# Fitting a nanobody to a DUF2442 protein

The starting design is a 118-residue nanobody whose three binding loops, CDR1 to CDR3, lie against a DUF2442 domain-containing protein from Chloroflexota.

Target sequence: MVWIVDAKYVKDYQIWLRFNDNTEKIIDFKQKIFSENRRIFMPLKDMEYFKQVFLNRDSDTIQWPNGADIAPETLYGWQPIPVLQREPAM

Starting nanobody: QVQLVQSGGGLVQAGGSLRLSCAASVRGFRILIMGWYRQAPGKQRELVADIILGDTLNYADSGKGRFTISRDNAKNTVYLQMNRLKPEDTAVYYCHAIVLSRDVIEAWGQGTQVTVSS

In silico complex, binder last:
């Protein structure tokens, strides 16, 4: 069973997370946010709103002011920041 | 306070190599991301490469296959080895770090000029 013990906004759409097992990740939410169509997540496309993420100590996960949250297990399985480069075509 | 001190850079012929260094002055801070950006005249500052959580290497397309980022954790220093340099690599290179104390702090180095002559 995993839960979030610390979380901080980093930059862009990236959040640093620490889990109860001391695993740490920096997750880039941009791809998910801009492909997401559920109404409760739509405000997250605005970076100034995205920055308002906080650790909800009652649920032990990250949340935004409108009540949007992400399950700790989903974050734990989330791929960390992806490689930004492709090999150029020759 | 976090200070990033850069060294290296300069003028080099096309096809040549340069190594950039950046030492972080950290006192009780933990480095989350550390790496390099560059800015050519009239262009936006762009990522070149960074190291995420000390072990995940991330490269922009512009330098892939030619640039190598590495670290010396004992010295809180990152290096950018730039090989097969092209005139298009001419820019001011900036060391960049995201550090964690109680809060997240962004820091930038002073910048170093890299000039690649044809």
């Amino acid at each position: 069973m995993v839960w979030i013990v610390d979380a901080k906004y980093v930059k862009d759409y990236q959040i640093w997370l620490r889990f109860n097992d001391n695993t740490e990740k920096i997750i880039d939410f941009k791809q998910k946010i801009f492909s997401e169509n559920r109404r409760i997540f739509m405000p997250l496309k605005d970076m100034e709103y995205f920055k308002q993420v906080f650790l909800n100590r009652d649920s032990d996960t990250i949340q935004w002011p409108n009540g949007a949250d992400i399950a700790p297990e989903t974050l734990y399985g989330w791929q960390p920041i992806p490689v930004l480069q492709r090999e150029p075509a020759m | 306070q976090v200070q990033l001190v850069q060294s290296g850079g300069g003028l080099v012929q096309a096809g040549g190599s340069l190594r950039l260094s950046c030492a972080a002055s950290v006192r009780g801070f933990r480095i989350l991301i550390m790496g390099w950006y560059r800015q050519a005249p009239g262009k936006q500052r762009e990522l070149v490469a960074d190291i995420i959580l000390g072990d995940t290497l991330n490269y922009a397309d512009s330098g892939k296959g030619r640039f190598t980022i590495s670290r010396d954790n004992a010295k809180n220093t990152v290096y950018l080895q730039m090989n097969r340099l092209k005139p298009e690599d001419t820019a001011v290179y900036y060391c960049h770090a995201i550090v964690l104390s109680r809060d997240v702090i962004e820091a930038w180095g002073q910048g170093t000029q890299v000039t690649v002559s044809s």

Numbering runs sequentially along each chain, without an antibody scheme. In CDR1, R30 forms a salt bridge with target E24, while L32 and I33 rest on target W16 and I26. In CDR2, I52 meets target I26 and I81, L53 lies along target E24, K25 and I26, and Y59 touches target Q85. CDR3 sets I98, L100 and V104 against target V10, W16 and K8, respectively, and framework Y37 hydrogen-bonds to target K11.

Every structure and effect on binding described here is computed, not measured. Each variant is built on and compared with the best design so far, the incumbent.

## R30K/I52Y

What happens with lysine in CDR1 and tyrosine in CDR2? The modelled interface improves, and this variant becomes the incumbent. K30 preserves the salt bridge with target E24. Y52 keeps isoleucine's contacts with target I26 and I81 and adds packing and a hydrogen bond with Q14. A hydroxyl-tipped ring plausibly suits this mixed polar and nonpolar patch. The pose also shifts, bringing I33 onto target V10 and taking L53 off target K25 and I26.

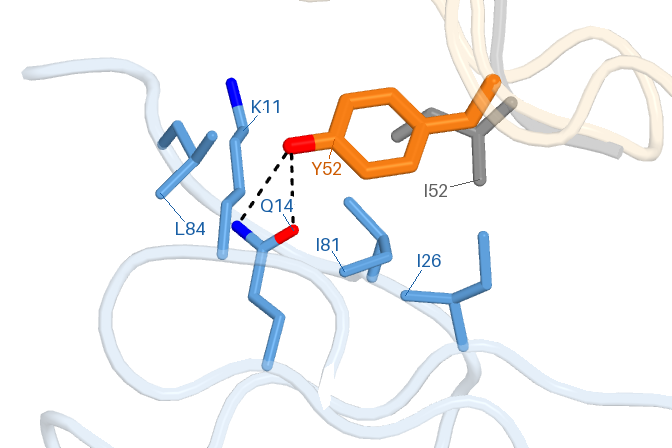
I52Y near target Q14, I26 and I81, with the old side chain gray, the new one orange and target residues blue. These views use one predicted model apiece and draw its polar contacts as dashes; the discussion ignores those that don't recur across predictions.

## Y52T/L53T/L100I

How do three beta-branched side chains fare? The variant scores far below the incumbent and cannot be placed reliably. Threonine is probably too short to replace Y52 against target Q14, I26 and I81, or L53 against target E24. L100I also reshapes the contact with target W16.

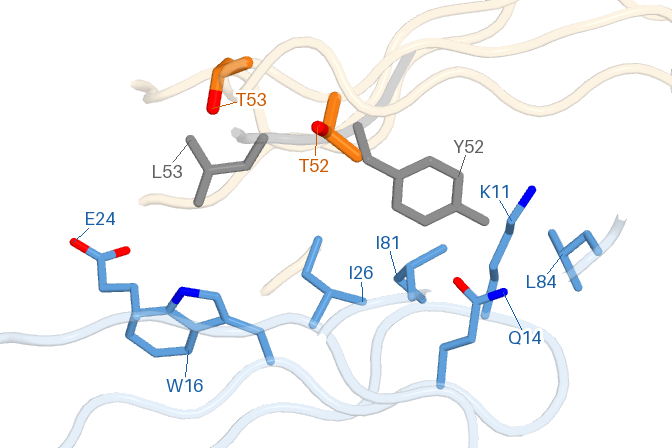
Y52T/L53T laid onto the earlier pose, near target Q14, E24, I26 and I81.

## D55K/I98Y

What follows from a charge reversal in CDR2 and a ring in CDR3? Predicted affinity increases, and both substitutions are carried forward. Position 55 has no steady partner before or after, and Y98 covers target V10 and K11 as isoleucine did. L53 regains target K25 and I26 and L100 reaches target K8, while I33 and Y52 lose some packing. The broader ring may seat the loops better, but its effect cannot be separated from that of K55.

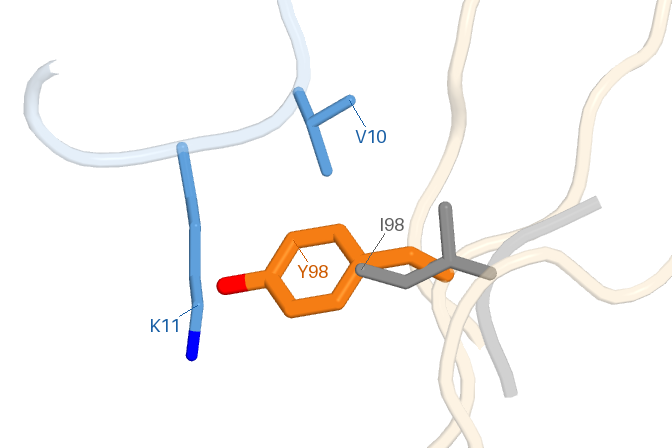
I98Y beside target V10 and K11.

## L32E/D50R/Y98L

What does this change across all three loops do? It is predicted to weaken binding greatly, leaving no dependable pose. Glutamate puts a charge where L32 lay on target W16, and leucine removes the ring over target V10 and K11. D50 only grazed target K11, but arginine there could be repelled by it.

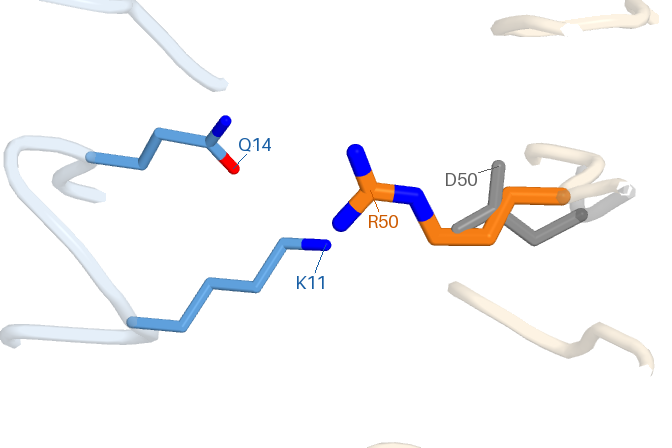
D50R laid onto the earlier pose, near target K11 and Q14.

## K30N/Y98I

What if position 30 turns neutral and 98 returns to isoleucine? The modelled interface deteriorates sharply. N30 makes a hydrogen bond to target E24 in place of the salt bridge. I98 still touches target V10 and K11, but V104 loses target V10. Although Y37 regains its hydrogen bond to target K11, the lost charge pair, the lost ring or both seem to matter more.

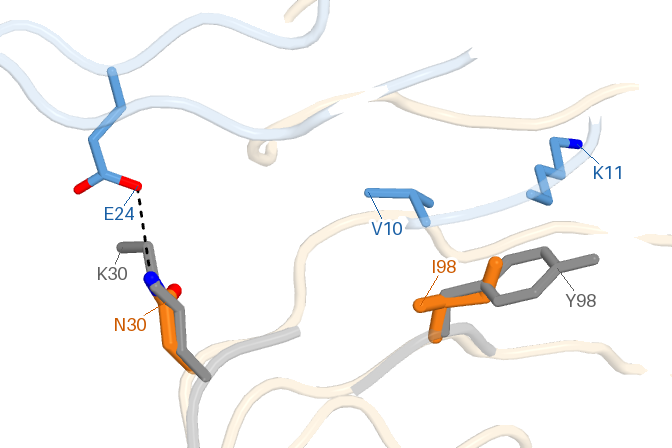
Y98I/K30N with target V10, K11 and E24.

## Y59M/D103P

How does the design respond to methionine in CDR2 and proline in CDR3? Predicted affinity decreases steeply, and the placement becomes uncertain. Contacts explain little, since Y59 has no steady partner in the incumbent and D103 only brushes target K8. Proline may distort CDR3, or Y59 may support the nanobody's own structure.

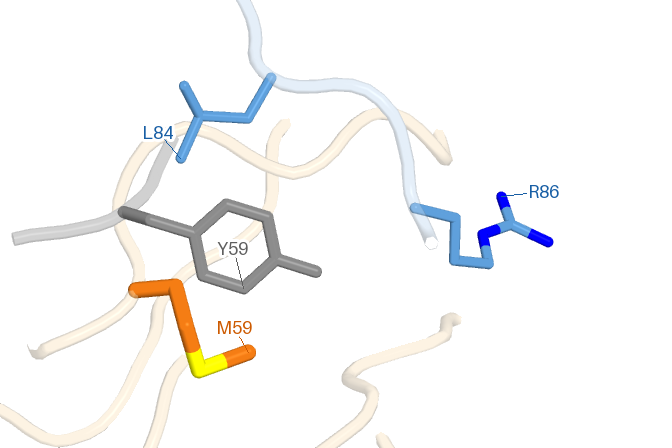
Y59M near target L84 and R86.

## Y52L/L53H/Y98E

What comes of replacing two tyrosines and a leucine? The combination is predicted to be very harmful, and no clear binding arrangement emerges. Leucine cannot make Y52's hydrogen bonds to target K11 and Q14. Histidine is more polar than L53, which lay against target I26, and glutamate probably covers target V10 poorly, even with K11 nearby.

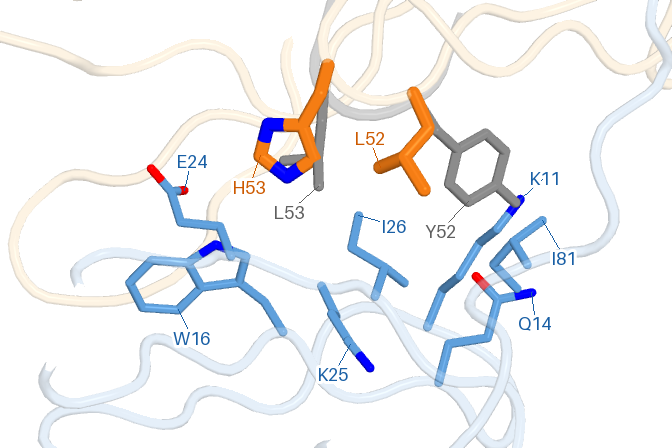
Y52L/L53H laid onto the earlier pose, near target K11, Q14, E24, K25 and I26.

## I33M/N58M

How do methionines in CDR1 and CDR2 compare? They score far below the incumbent. M33 keeps target I26 and reaches K11. M58 lies against target Q85, whereas asparagine only skimmed L84. The pose shifts, and T56 meets target I81. These added contacts do not explain the decline, though the shift might.

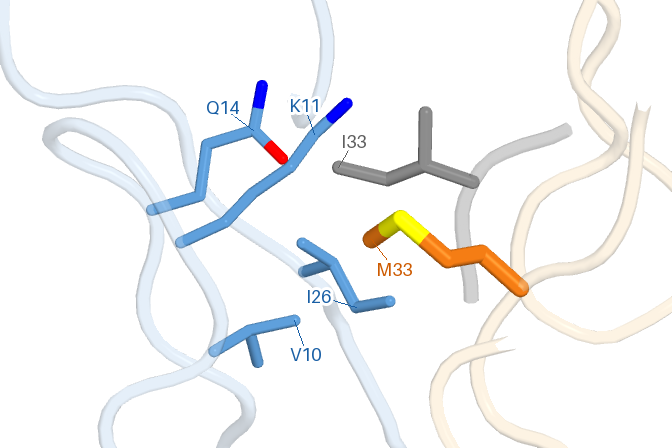
I33M among target V10, K11, Q14 and I26.

## T56Y/S101G/E106D

What about a larger side chain in CDR2 and two smaller ones in CDR3? Together they are predicted to strengthen binding, and all three join the incumbent. T56 hardly reached target I81 and P82, whereas Y56 rests against L84 and R86 in the same target loop. Positions 101 and 106 have no steady partners before or after, yet nearby D103 gains a salt bridge with target K8. Y52 also regains packing against target Q14. Both the new ring and a subtly adjusted CDR3 could contribute.

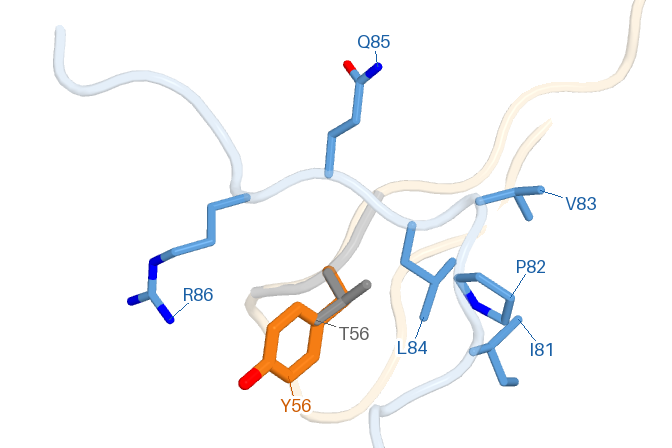
T56Y along the target loop from I81 to R86.

## L32S/D50F/L57P

What is the effect of these CDR1 and CDR2 substitutions? Predicted affinity decreases greatly, and the model finds no trustworthy pose. Serine offers target W16 little of leucine's nonpolar surface. Phenylalanine replaces an acid near target K11 with bulk, and proline may bend CDR2 where L57 touched target E87.

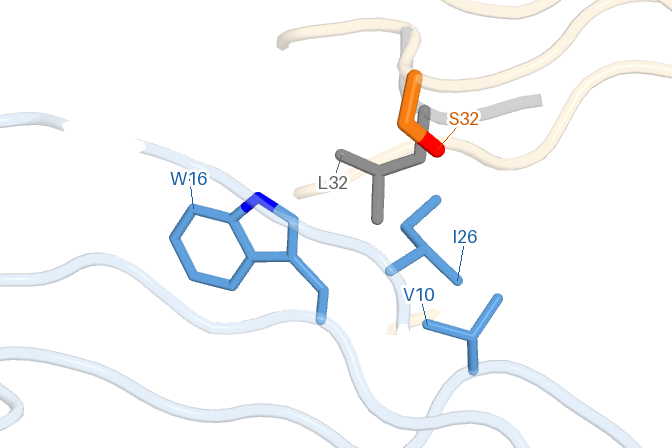
L32S laid onto the earlier pose, near target V10, W16 and I26.

## L57Y/V104I

How do larger side chains fare in CDR2 and CDR3? The variant scores below the incumbent. Y57 keeps leucine's contact with target E87, adds a hydrogen bond to it, and pairs backbone to backbone with target Q85. However, I104 holds target K8 but loses V10, and K8 loses its backbone hydrogen bond with binder R102 and its salt bridge with binder D103. The CDR3 losses appear to outweigh the CDR2 gains.

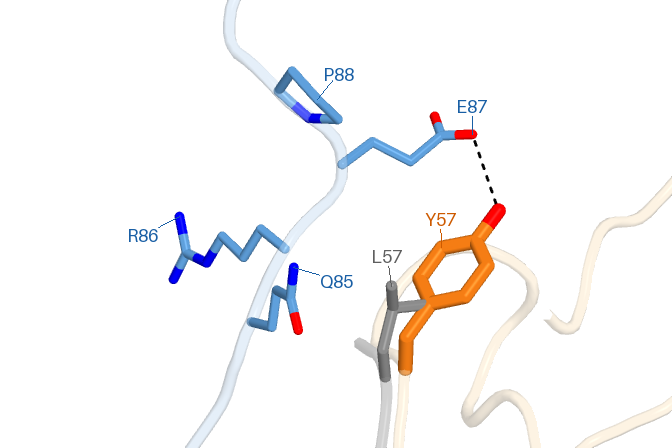
L57Y beside target Q85, R86, E87 and P88.

## I33L/K55R/Y98R

What happens with a leucine and two arginines? The modelled interface deteriorates badly, with no reliable placement. I33L and K55R are conservative, though they alter residues next to target K11 and I26, and R86 and E87, respectively. Y98R is more drastic, replacing the ring over target V10 with a positive charge that target K11 could repel.

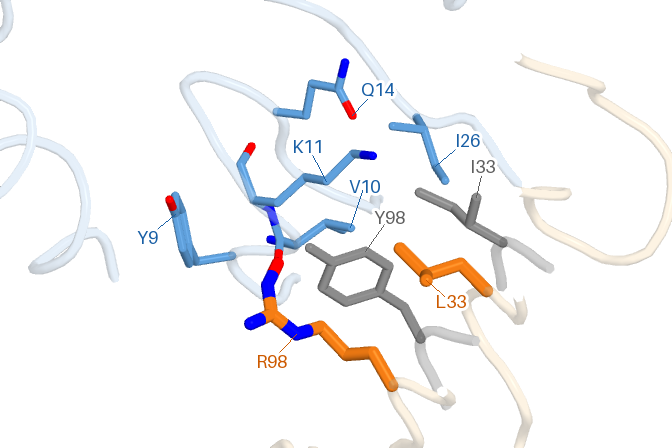
Y98R/I33L near target V10, K11 and I26.

## K30Q/Y52P/Y56R

What do glutamine, proline and arginine do at these sites? They are predicted to be very harmful, leaving the pose unresolved. Glutamine cannot form a salt bridge with target E24. Proline lacks the ring and hydroxyl with which Y52 engaged target Q14, I26 and I81, and R56 may bring a like charge toward target R86.

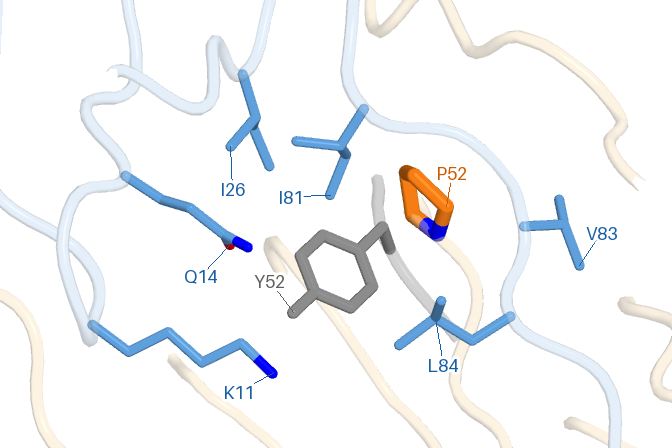
Y52P near target Q14, I26 and I81.

## Y52R/L53I

How does this neighboring pair in CDR2 perform? It scores far below the incumbent. R52 retains the hydrogen bond to target Q14 and contact with I81, but loses I26 and sits near positively charged K11. I53 loses target K25, and binder K30 ends up near target R18. Poorer packing and repulsion are both plausible causes, and the hydrogen bond is not enough to offset the change.

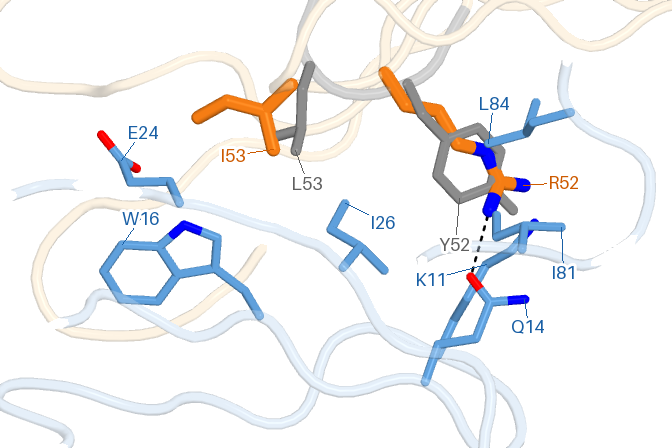
Y52R/L53I near target K11, Q14, E24, I26 and I81.

## K55D/Y98H

What if position 55 returns to aspartate and 98 takes histidine? The pair is predicted to weaken binding substantially. K55 sat near the like charge of target R86 but made a backbone hydrogen bond with target E87, whereas D55 only grazes target P82 and Q85. H98 still meets target V10 and K11, yet L53 leaves target K25 and I26. Despite new contacts from I33 and Y59, the smaller, more polar ring or the altered CDR2 may seat the nanobody less well.

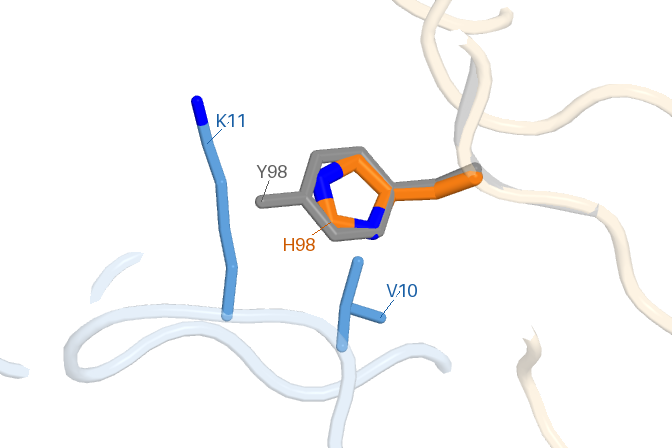
Y98H beside target V10 and K11.

## D50Y/L53R

What results from tyrosine and arginine in CDR2? Predicted affinity decreases sharply, and the complex has no convincing pose. Tyrosine removes the negative charge near target K11 and may crowd it. Arginine replaces L53's compact packing along target E24, K25 and I26 with a long, charged chain that K25 could repel.

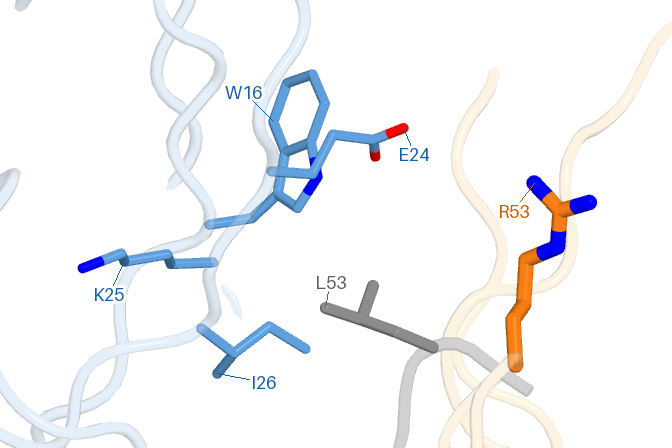
L53R laid onto the earlier pose, near target W16, E24, K25 and I26.

## What this target wants from a binder

The best design carries R30K/I52Y/D55K/T56Y/I98Y/S101G/E106D. It scores far above the start, and its interface is predicted with confidence.

Final nanobody: QVQLVQSGGGLVQAGGSLRLSCAASVRGFKILIMGWYRQAPGKQRELVADIYLGKYLNYADSGKGRFTISRDNAKNTVYLQMNRLKPEDTAVYYCHAYVLGRDVIDAWGQGTQVTVSS

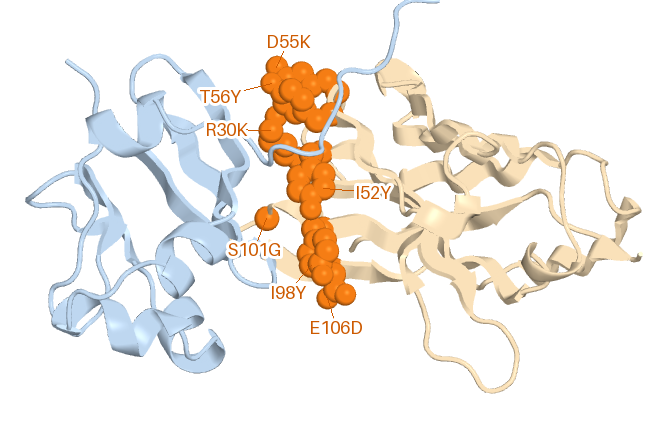
The final complex, with the target pale blue, the binder pale orange and side chains that differ from the start as orange spheres.

Because substitutions always come in groups, preferences at single positions are inferences. The predictions favor tyrosine at binder position 52, spanning target Q14, I26 and I81, at 98, over target V10 and K11, and at 56, against target L84 and R86. Around these, they favor aliphatic side chains: L32 and L100 on target W16, I33 and L53 on target I26, and V104 on target K8 and V10. They also favor complementary charges, with binder K30 facing target E24 and binder D103 facing target K8. Backbone hydrogen bonds from K55 to target E87 and from R102 to target K8 complete the fit.

The predictions disfavor variants that replace those tyrosines, make positions 32 or 53 polar, put bulk at 50, introduce proline into the loops or bring positive charge toward target K11. Extra contacts elsewhere are not expected to help if they come at the cost of the hold on target K8, V10, E24 and I26.